The surface covered by this binder consists of a proline-rich loop and the neighbouring stretches of helix on ribosomal protein uL11, a component of the large ribosomal subunit, here from Pseudomonadota. The binder is a helical miniprotein of 75 residues. All structures and outcomes described here were computed, and none was checked by experiment.

Target sequence: MAKKVQAYVKLQVAAGMANPSPPVGPALGQQGVNIMEFCKAFNARTESLEKGLPIPVVITVYADRSFTFVTKTPPAAVLLKKQQVSNQVPVNRTRIKWVK

Starting binder sequence: PSPVERELDELERVVEAFKREFEDKTIRKFFEPVLSYAYELLEQADEDDVELRRRLRRAIRSLEELKEEARRQNQ

Computed backbone of the complex, before any changes:
Amino acid sequence: MAKKVQAYVKLQVAAGMANPSPPVGPALGQQGVNIMEFCKAFNARTESLEKGLPIPVVITVYADRSFTFVTKTPPAAVLLKKQQVSNQVPVNRTRIKWVK
Amino acid sequence: PSPVERELDELERVVEAFKREFEDKTIRKFFEPVLSYAYELLEQADEDDVELRRRLRRAIRSLEELKEEARRQNQ
Repeated sequence: MAKKVQAYVKLQVAAGMANPSPPVGPALGQQGVNIMEFCKAFNARTESLEKGLPIPVVITVYADRSFTFVTKTPPAAVLLKKQQVSNQVPVNRTRIKWVK
Repeated sequence: PSPVERELDELERVVEAFKREFEDKTIRKFFEPVLSYAYELLEQADEDDVELRRRLRRAIRSLEELKEEARRQNQ
């Protein structure tokens, strides 16, 4: 009962910060995948990781428009060694990006 | 369809999903990034494409309403 693979979508998504804007939304929307379900699942799976850490993900899209995904990141314990990013806000702070 | 129109099609689907799943509070953090994206699409939309711009403004209004409703429920 293996599902037939329709496509693979390769992205880098910030841990805990997946949302339906580009690149995630358009990439998955073109495949008919439920963008919201992916974002919720990805954020839940990466909840233990440093927020904002770029995570390579491969999303497998099946013919029935369901999906699975795998993250290609080391276990969270390995990434905790990169605490130097805590010297600044490593996530892209957008509180100033709106220049009006 | 233009690239902007294709992305608008997806944006509209996302907005409808937000409305449908509004009770799931984990999606509320998506409202602001998607709203910002909608404004960027409006910047890219051809000024002469009145219908595309109208669809974009409607999506923006829906997102703003969702944000406001979430704020009211959270207070």

Each variant was made from the running best, which at first was the starting design.

With Glu7 to Ile and Val14 to Phe in the binder's first helix, the target was predicted to be engaged far worse than by the starting design. Glu7 had made no lasting contact, while Val14 had rested against the target's Pro20. The variant had no reliable binding position. A phenyl ring may have been too bulky for the valine's place, though the two mutations' effects could not be separated.

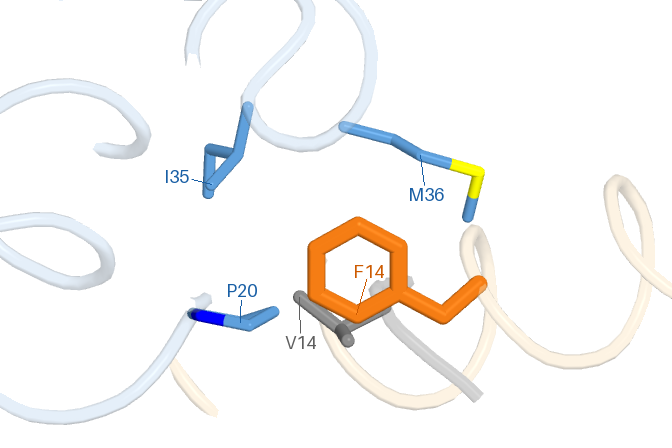
Val14 to Phe near target Pro20, Ile35 and Met36, with the old side chain gray, the new one orange and the target's residues blue. The close-ups each come from a single predicted structure, whose polar contacts are dashed; some don't hold up in repeat predictions, and the text doesn't count them.

Modelling placed Lys29 to His with Tyr37 to Trp, both in the second helix, above the running best. Lys29 had only grazed the target's Gly16 and Asn43, and histidine made no consistent contact. Tryptophan kept the tyrosine's contacts with target Ser21 and Pro22 and also reached Pro26. Aromatic faces pack well against proline rings, so the larger ring system was a plausible, though unisolated, source of the gain. Elsewhere, binder Glu21 no longer sat close to the like-charged Glu37 of the target. Both mutations were carried forward.

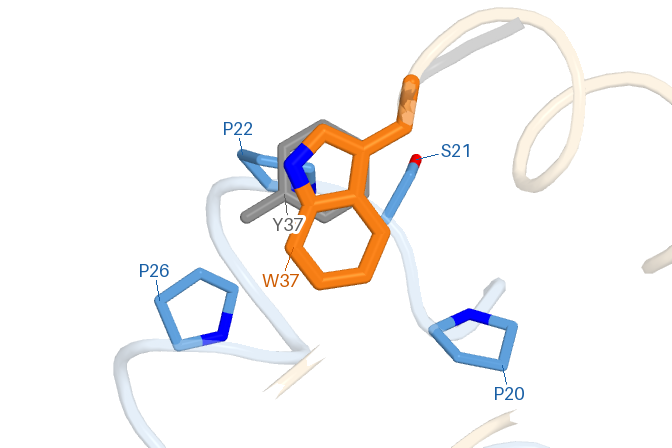
Tyr37 to Trp beside target Pro20, Ser21, Pro22 and Pro26.

The Phe30 to Leu substitution, also in the second helix, reduced predicted affinity. Phenylalanine had spanned Asn19 and Pro20 in the target's loop and Met36 and Cys39 in its helix. Leucine held only the loop pair, suggesting that a smaller hydrophobic side chain could not bridge the two. Phe30 stayed.

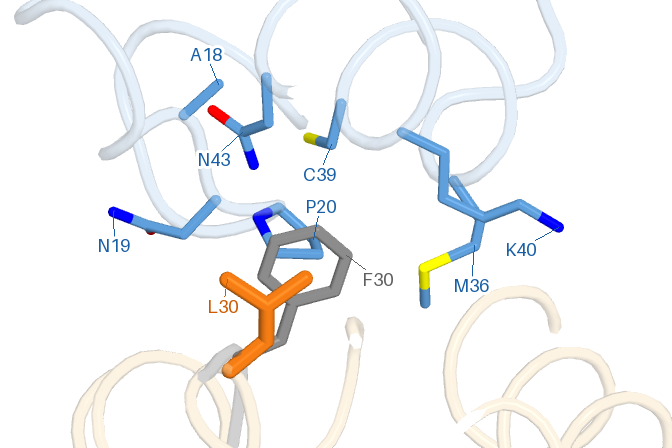
Phe30 to Leu among target Asn19, Pro20, Met36 and Cys39.

When Trp37 to Val was introduced, the prediction was far looser binding. The binder could no longer be placed with confidence, probably because a short, branched side chain could not cover the target's Ser21, Pro22 and Pro26 as tryptophan had.

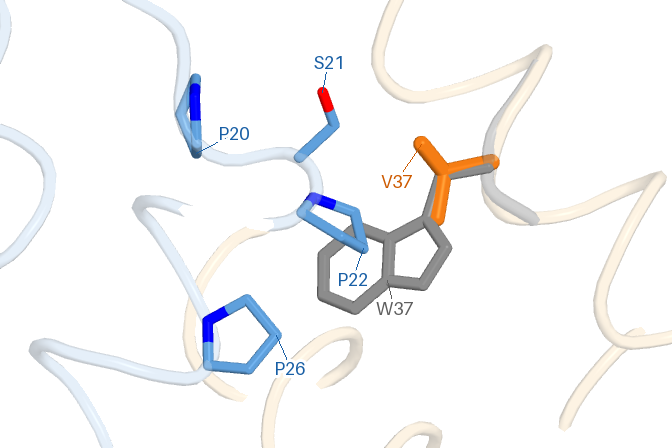
Trp37 to Val, overlaid on the earlier pose, with target Ser21, Pro22 and Pro26.

With Trp37 to Phe in place, modelled engagement was far worse than for the running best, and no dependable complex formed. Tyrosine had supported a complex here, so an aromatic ring alone seemed insufficient. Phenylalanine lacks both the reach and the polar group of the other two, and either might have mattered along the target's Ser21 and Pro22.

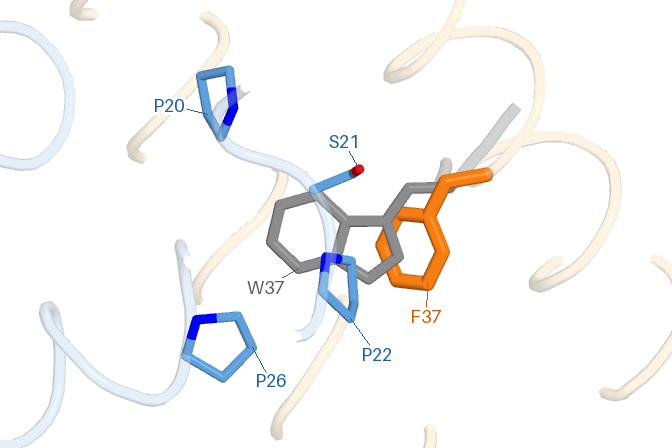
Trp37 to Phe beside target Ser21, Pro22 and Pro26.

Phe30 to Asn was ranked far below the running best. The model found no convincing fit once a small amide replaced the ring lying between the target's Pro20 and Met36. Asparagine was presumably too short and too polar for that greasy spot.

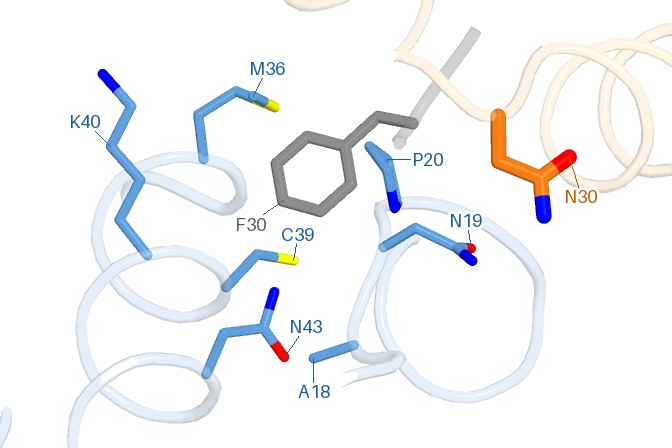
Phe30 to Asn among target Asn19, Pro20, Met36 and Cys39.

The Lys67 to Ile substitution, in the third helix, enhanced predicted affinity and was carried forward. Neither side chain made steady contact with the target, so the contacts did not explain the gain. An effect on the binder's own fold was one possibility.

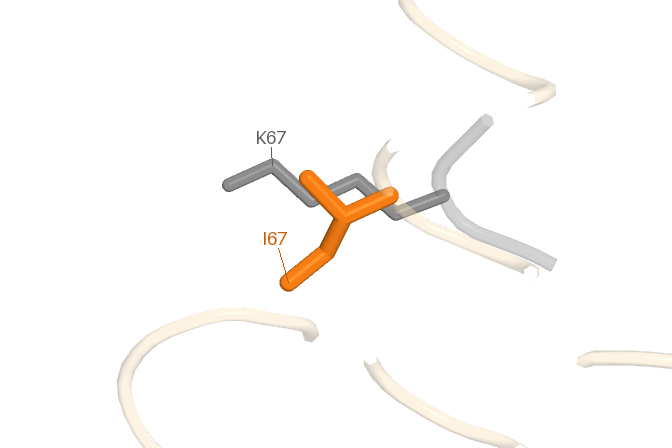
Lys67 to Ile, with no target residue near enough to be drawn.

Introducing Phe30 to His and Pro33 to Leu gave far looser predicted binding. The original residues, about a turn apart on the second helix, had both touched the target's Asn19, and the variant had no trustworthy placement. Histidine's polarity, leucine's bulk or the loss of proline's backbone constraint could each have been responsible.

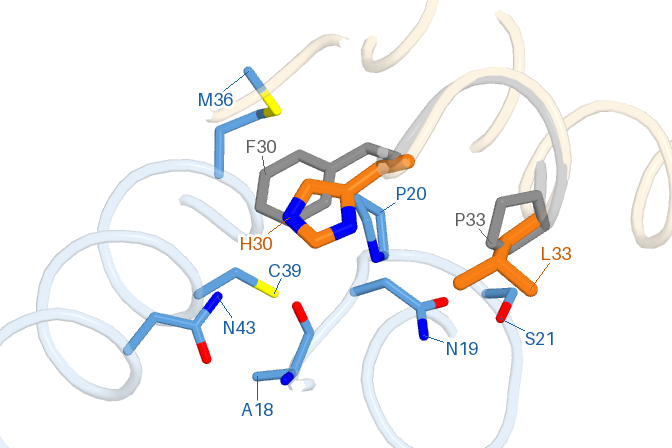
Phe30 to His and Pro33 to Leu, overlaid on the earlier pose, with target Asn19, Pro20 and Met36.

With Phe30 to Trp and Pro33 to Asn in place, the target was engaged far worse in the model, and the binding position became uncertain. Tryptophan may have overfilled the space between the target's loop and helix, but the loss of Pro33 against target Asn19 was an equally available explanation.

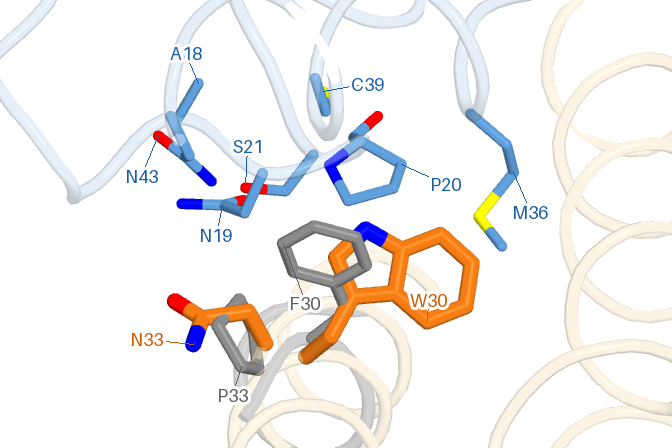
Phe30 to Trp and Pro33 to Asn, overlaid on the earlier pose, with target Asn19, Pro20 and Met36.

The prediction put Ile27 to Met with Val34 to Phe far below the running best, without a well-defined complex. From the second helix, Ile27 had leaned on the target's Met36 and Lys40, and Val34 on its Pro20. The new ring might have crowded that proline, while flexible methionine might have packed less firmly than isoleucine.

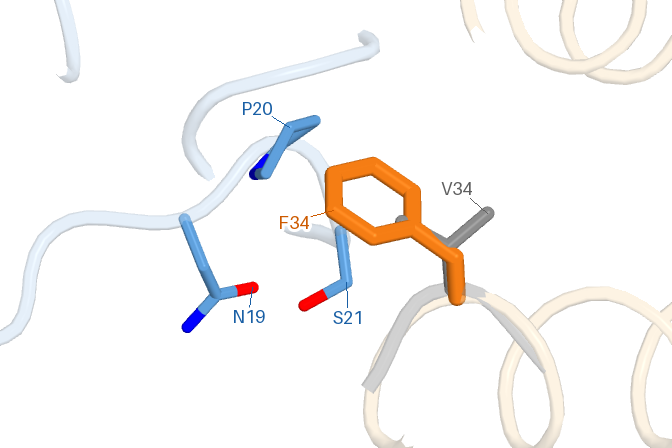
Val34 to Phe, overlaid on the earlier pose, with target Asn19, Pro20 and Ser21.

The Val14 to Tyr substitution sharply reduced predicted affinity. This change alone was enough to leave the binder without a reliable fit, supporting the idea that the space beside the target's Pro20 had no room for an aromatic ring at this position.

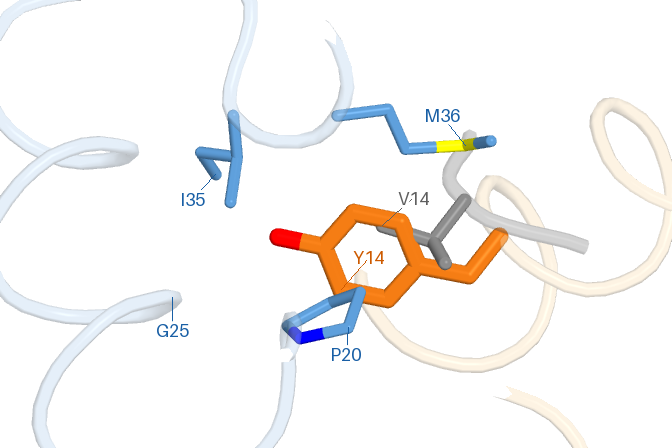
Val14 to Tyr near target Pro20, Gly25, Ile35 and Met36.

When Phe18 to Tyr and Ile27 to Leu were introduced, computed binding was far looser. Phe18, on the first helix, had contacted the target's Pro20 and Met36, sharing the methionine with Ile27. Both mutations were conservative, yet no credible complex remained. A buried hydroxyl or a shifted branch point could have upset closely fitted packing.

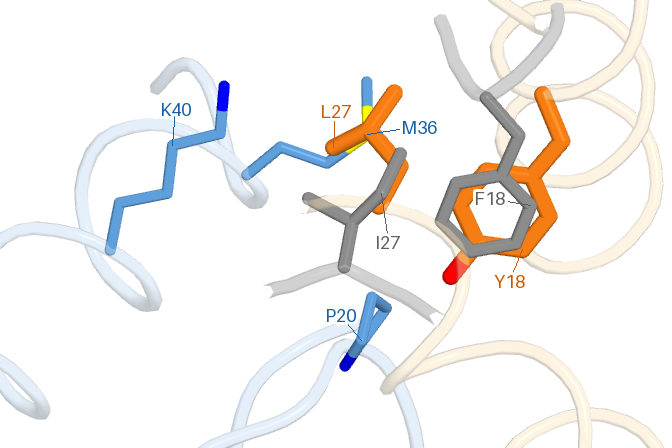
Phe18 to Tyr and Ile27 to Leu beside target Pro20, Met36 and Lys40.

With Val34 to Ile in place, predicted engagement was far worse than for the running best. The binder still docked, and isoleucine touched the target's Pro20 just as valine had, so the contacts did not account for the drop. One extra carbon may have been too much for a snug site.

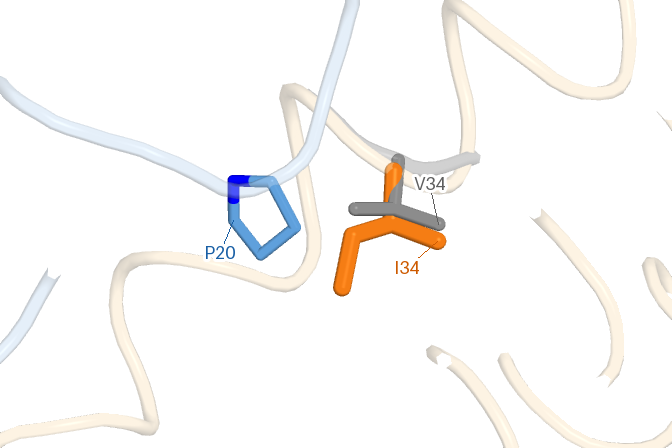
Val34 to Ile against target Pro20, with the old binder overlaid on the new pose.

Modelling ranked Trp37 to Gln far below the running best, in which tryptophan by now lay across the target's Pro20, Ser21, Pro22 and Pro26. The variant had no clear binding position. Glutamine can donate a hydrogen bond, as tryptophan can, but probably offered too little flat, nonpolar surface for three prolines.

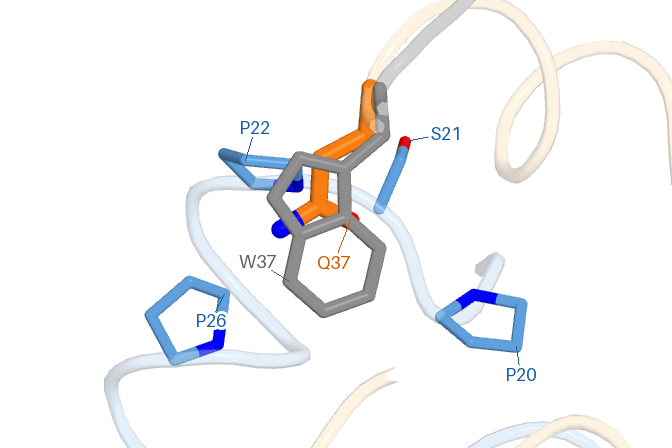
Trp37 to Gln, overlaid on the earlier pose, with target Pro20, Pro22 and Pro26.

The Pro33 to Gln substitution greatly reduced predicted affinity and left the complex poorly defined. Proline's only partner on the target had been Asn19, so the size of the loss suggested that its compact ring, or its influence on the shape of the second helix, mattered beyond that contact.

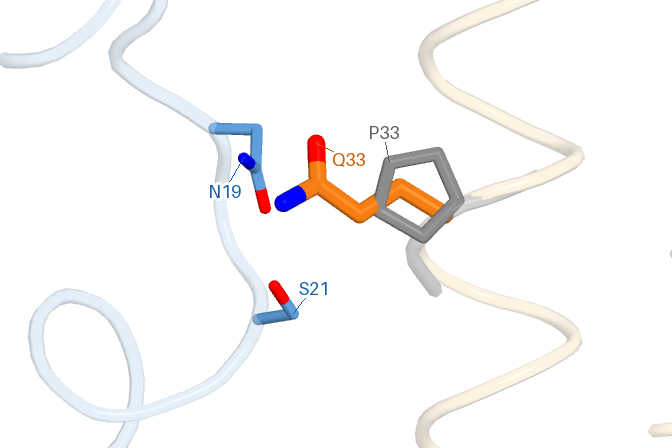
Pro33 to Gln, overlaid on the earlier pose, with target Asn19 and Ser21.

Introducing Val14 to Asp led to far looser modelled binding, with no dependable placement. Aspartate is close to valine in size, so bulk was an unlikely cause. Burying a charge against the target's nonpolar Pro20 was the more probable cost.

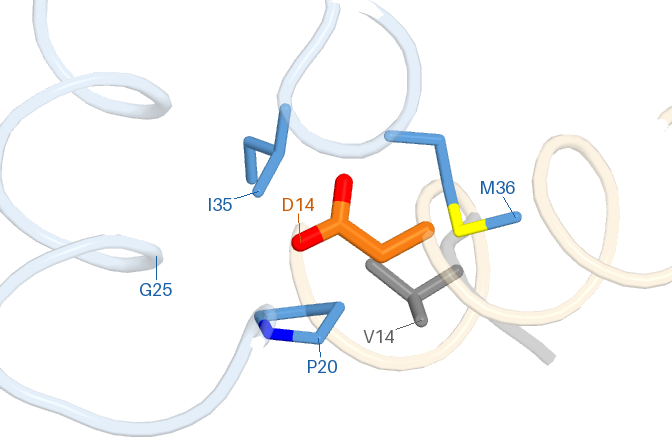
Val14 to Asp, overlaid on the earlier pose, with target Pro20, Ile35 and Met36.

With Glu7 to Ile and Trp37 to Phe in place, the target was predicted to be engaged far worse, and the binder found no settled position. In the running best, Glu7 and Trp37 both touched the target's Pro26. Trp37 to Phe had already caused a large loss on its own, so this variant said little about position 7.

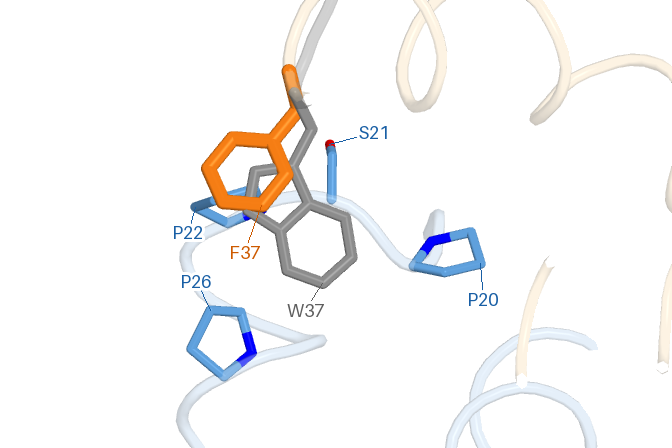
Trp37 to Phe, overlaid on the earlier pose, with target Pro20, Pro22 and Pro26.

The prediction placed Glu10 to Ile, in the first helix, far above the running best. Glutamate had rested on the target's Gly29, and isoleucine kept that contact while adding Pro26. Glycine and proline offer no charge to pair with a carboxylate, so a branched hydrocarbon probably made a better cover for this stretch of helix. The mutation was carried forward.

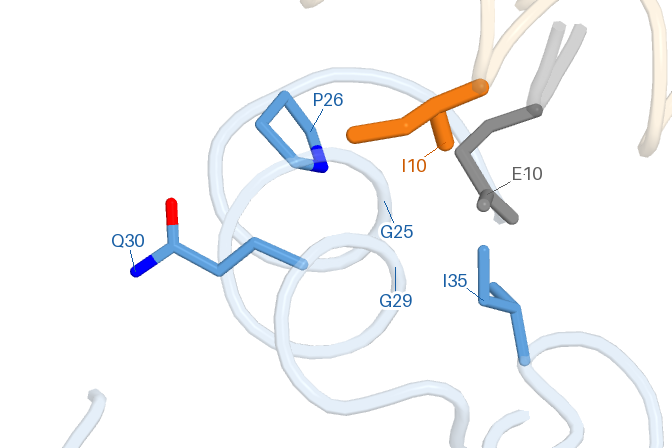
Glu10 to Ile beside target Gly25, Pro26, Gly29 and Gln30.

Together, the Ile27 to Tyr and Trp37 to His substitutions strongly reduced predicted affinity, leaving no convincing complex. Tyrosine may have crowded the target's Met36 and Lys40, and the smaller, more polar histidine may have covered its prolines poorly. Neither could be blamed individually.

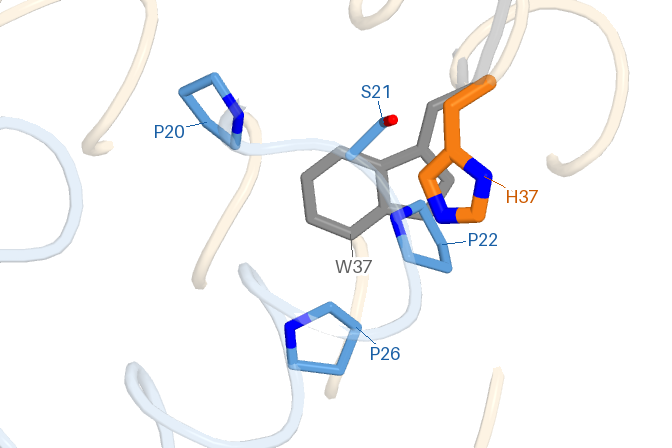
Trp37 to His, overlaid on the earlier pose, with target Pro20, Pro22 and Pro26.

The best design overall combined Glu10 to Ile, Lys29 to His, Tyr37 to Trp and Lys67 to Ile. It ranked far above the start, with a confidently predicted interface.

Final binder sequence: PSPVERELDILERVVEAFKREFEDKTIRHFFEPVLSWAYELLEQADEDDVELRRRLRRAIRSLEELIEEARRQNQ

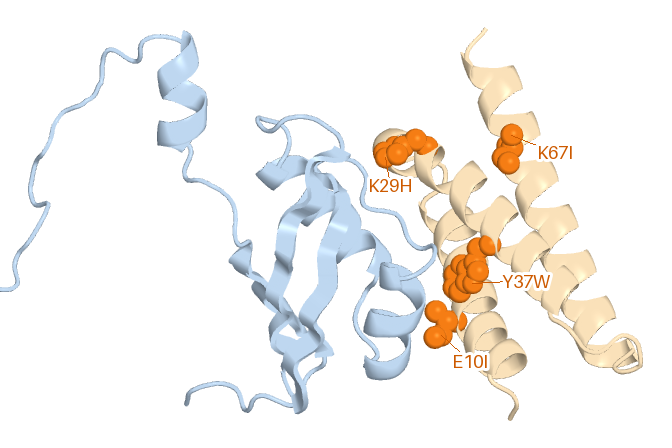
The final complex, with the target pale blue, the binder pale orange and the side chains that differ from the start shown as orange spheres.

Against this target, the predictions favored a closely fitted nonpolar surface around the prolines. On the binder, that meant a broad tryptophan at position 37 across target Pro20, Ser21, Pro22 and Pro26, a hydrophobic isoleucine at 10 over Pro26 and Gly29, and a phenylalanine at 30 bridging loop and helix. They also favored small valines at 14 and 34 against target Pro20, and proline at 33 beside target Asn19.

Binder Phe18 and Ile27 covered target Met36, though neither was changed alone. Around this core, binder Glu21 and Asp24 formed salt bridges with target Lys40, and binder Arg13 hydrogen-bonded to the backbone of target Gly29, all untested by mutation. The predictions argued against an aromatic ring or a negative charge at position 14, extra bulk at 34, smaller side chains at 30 or 37, and giving up the proline at 33.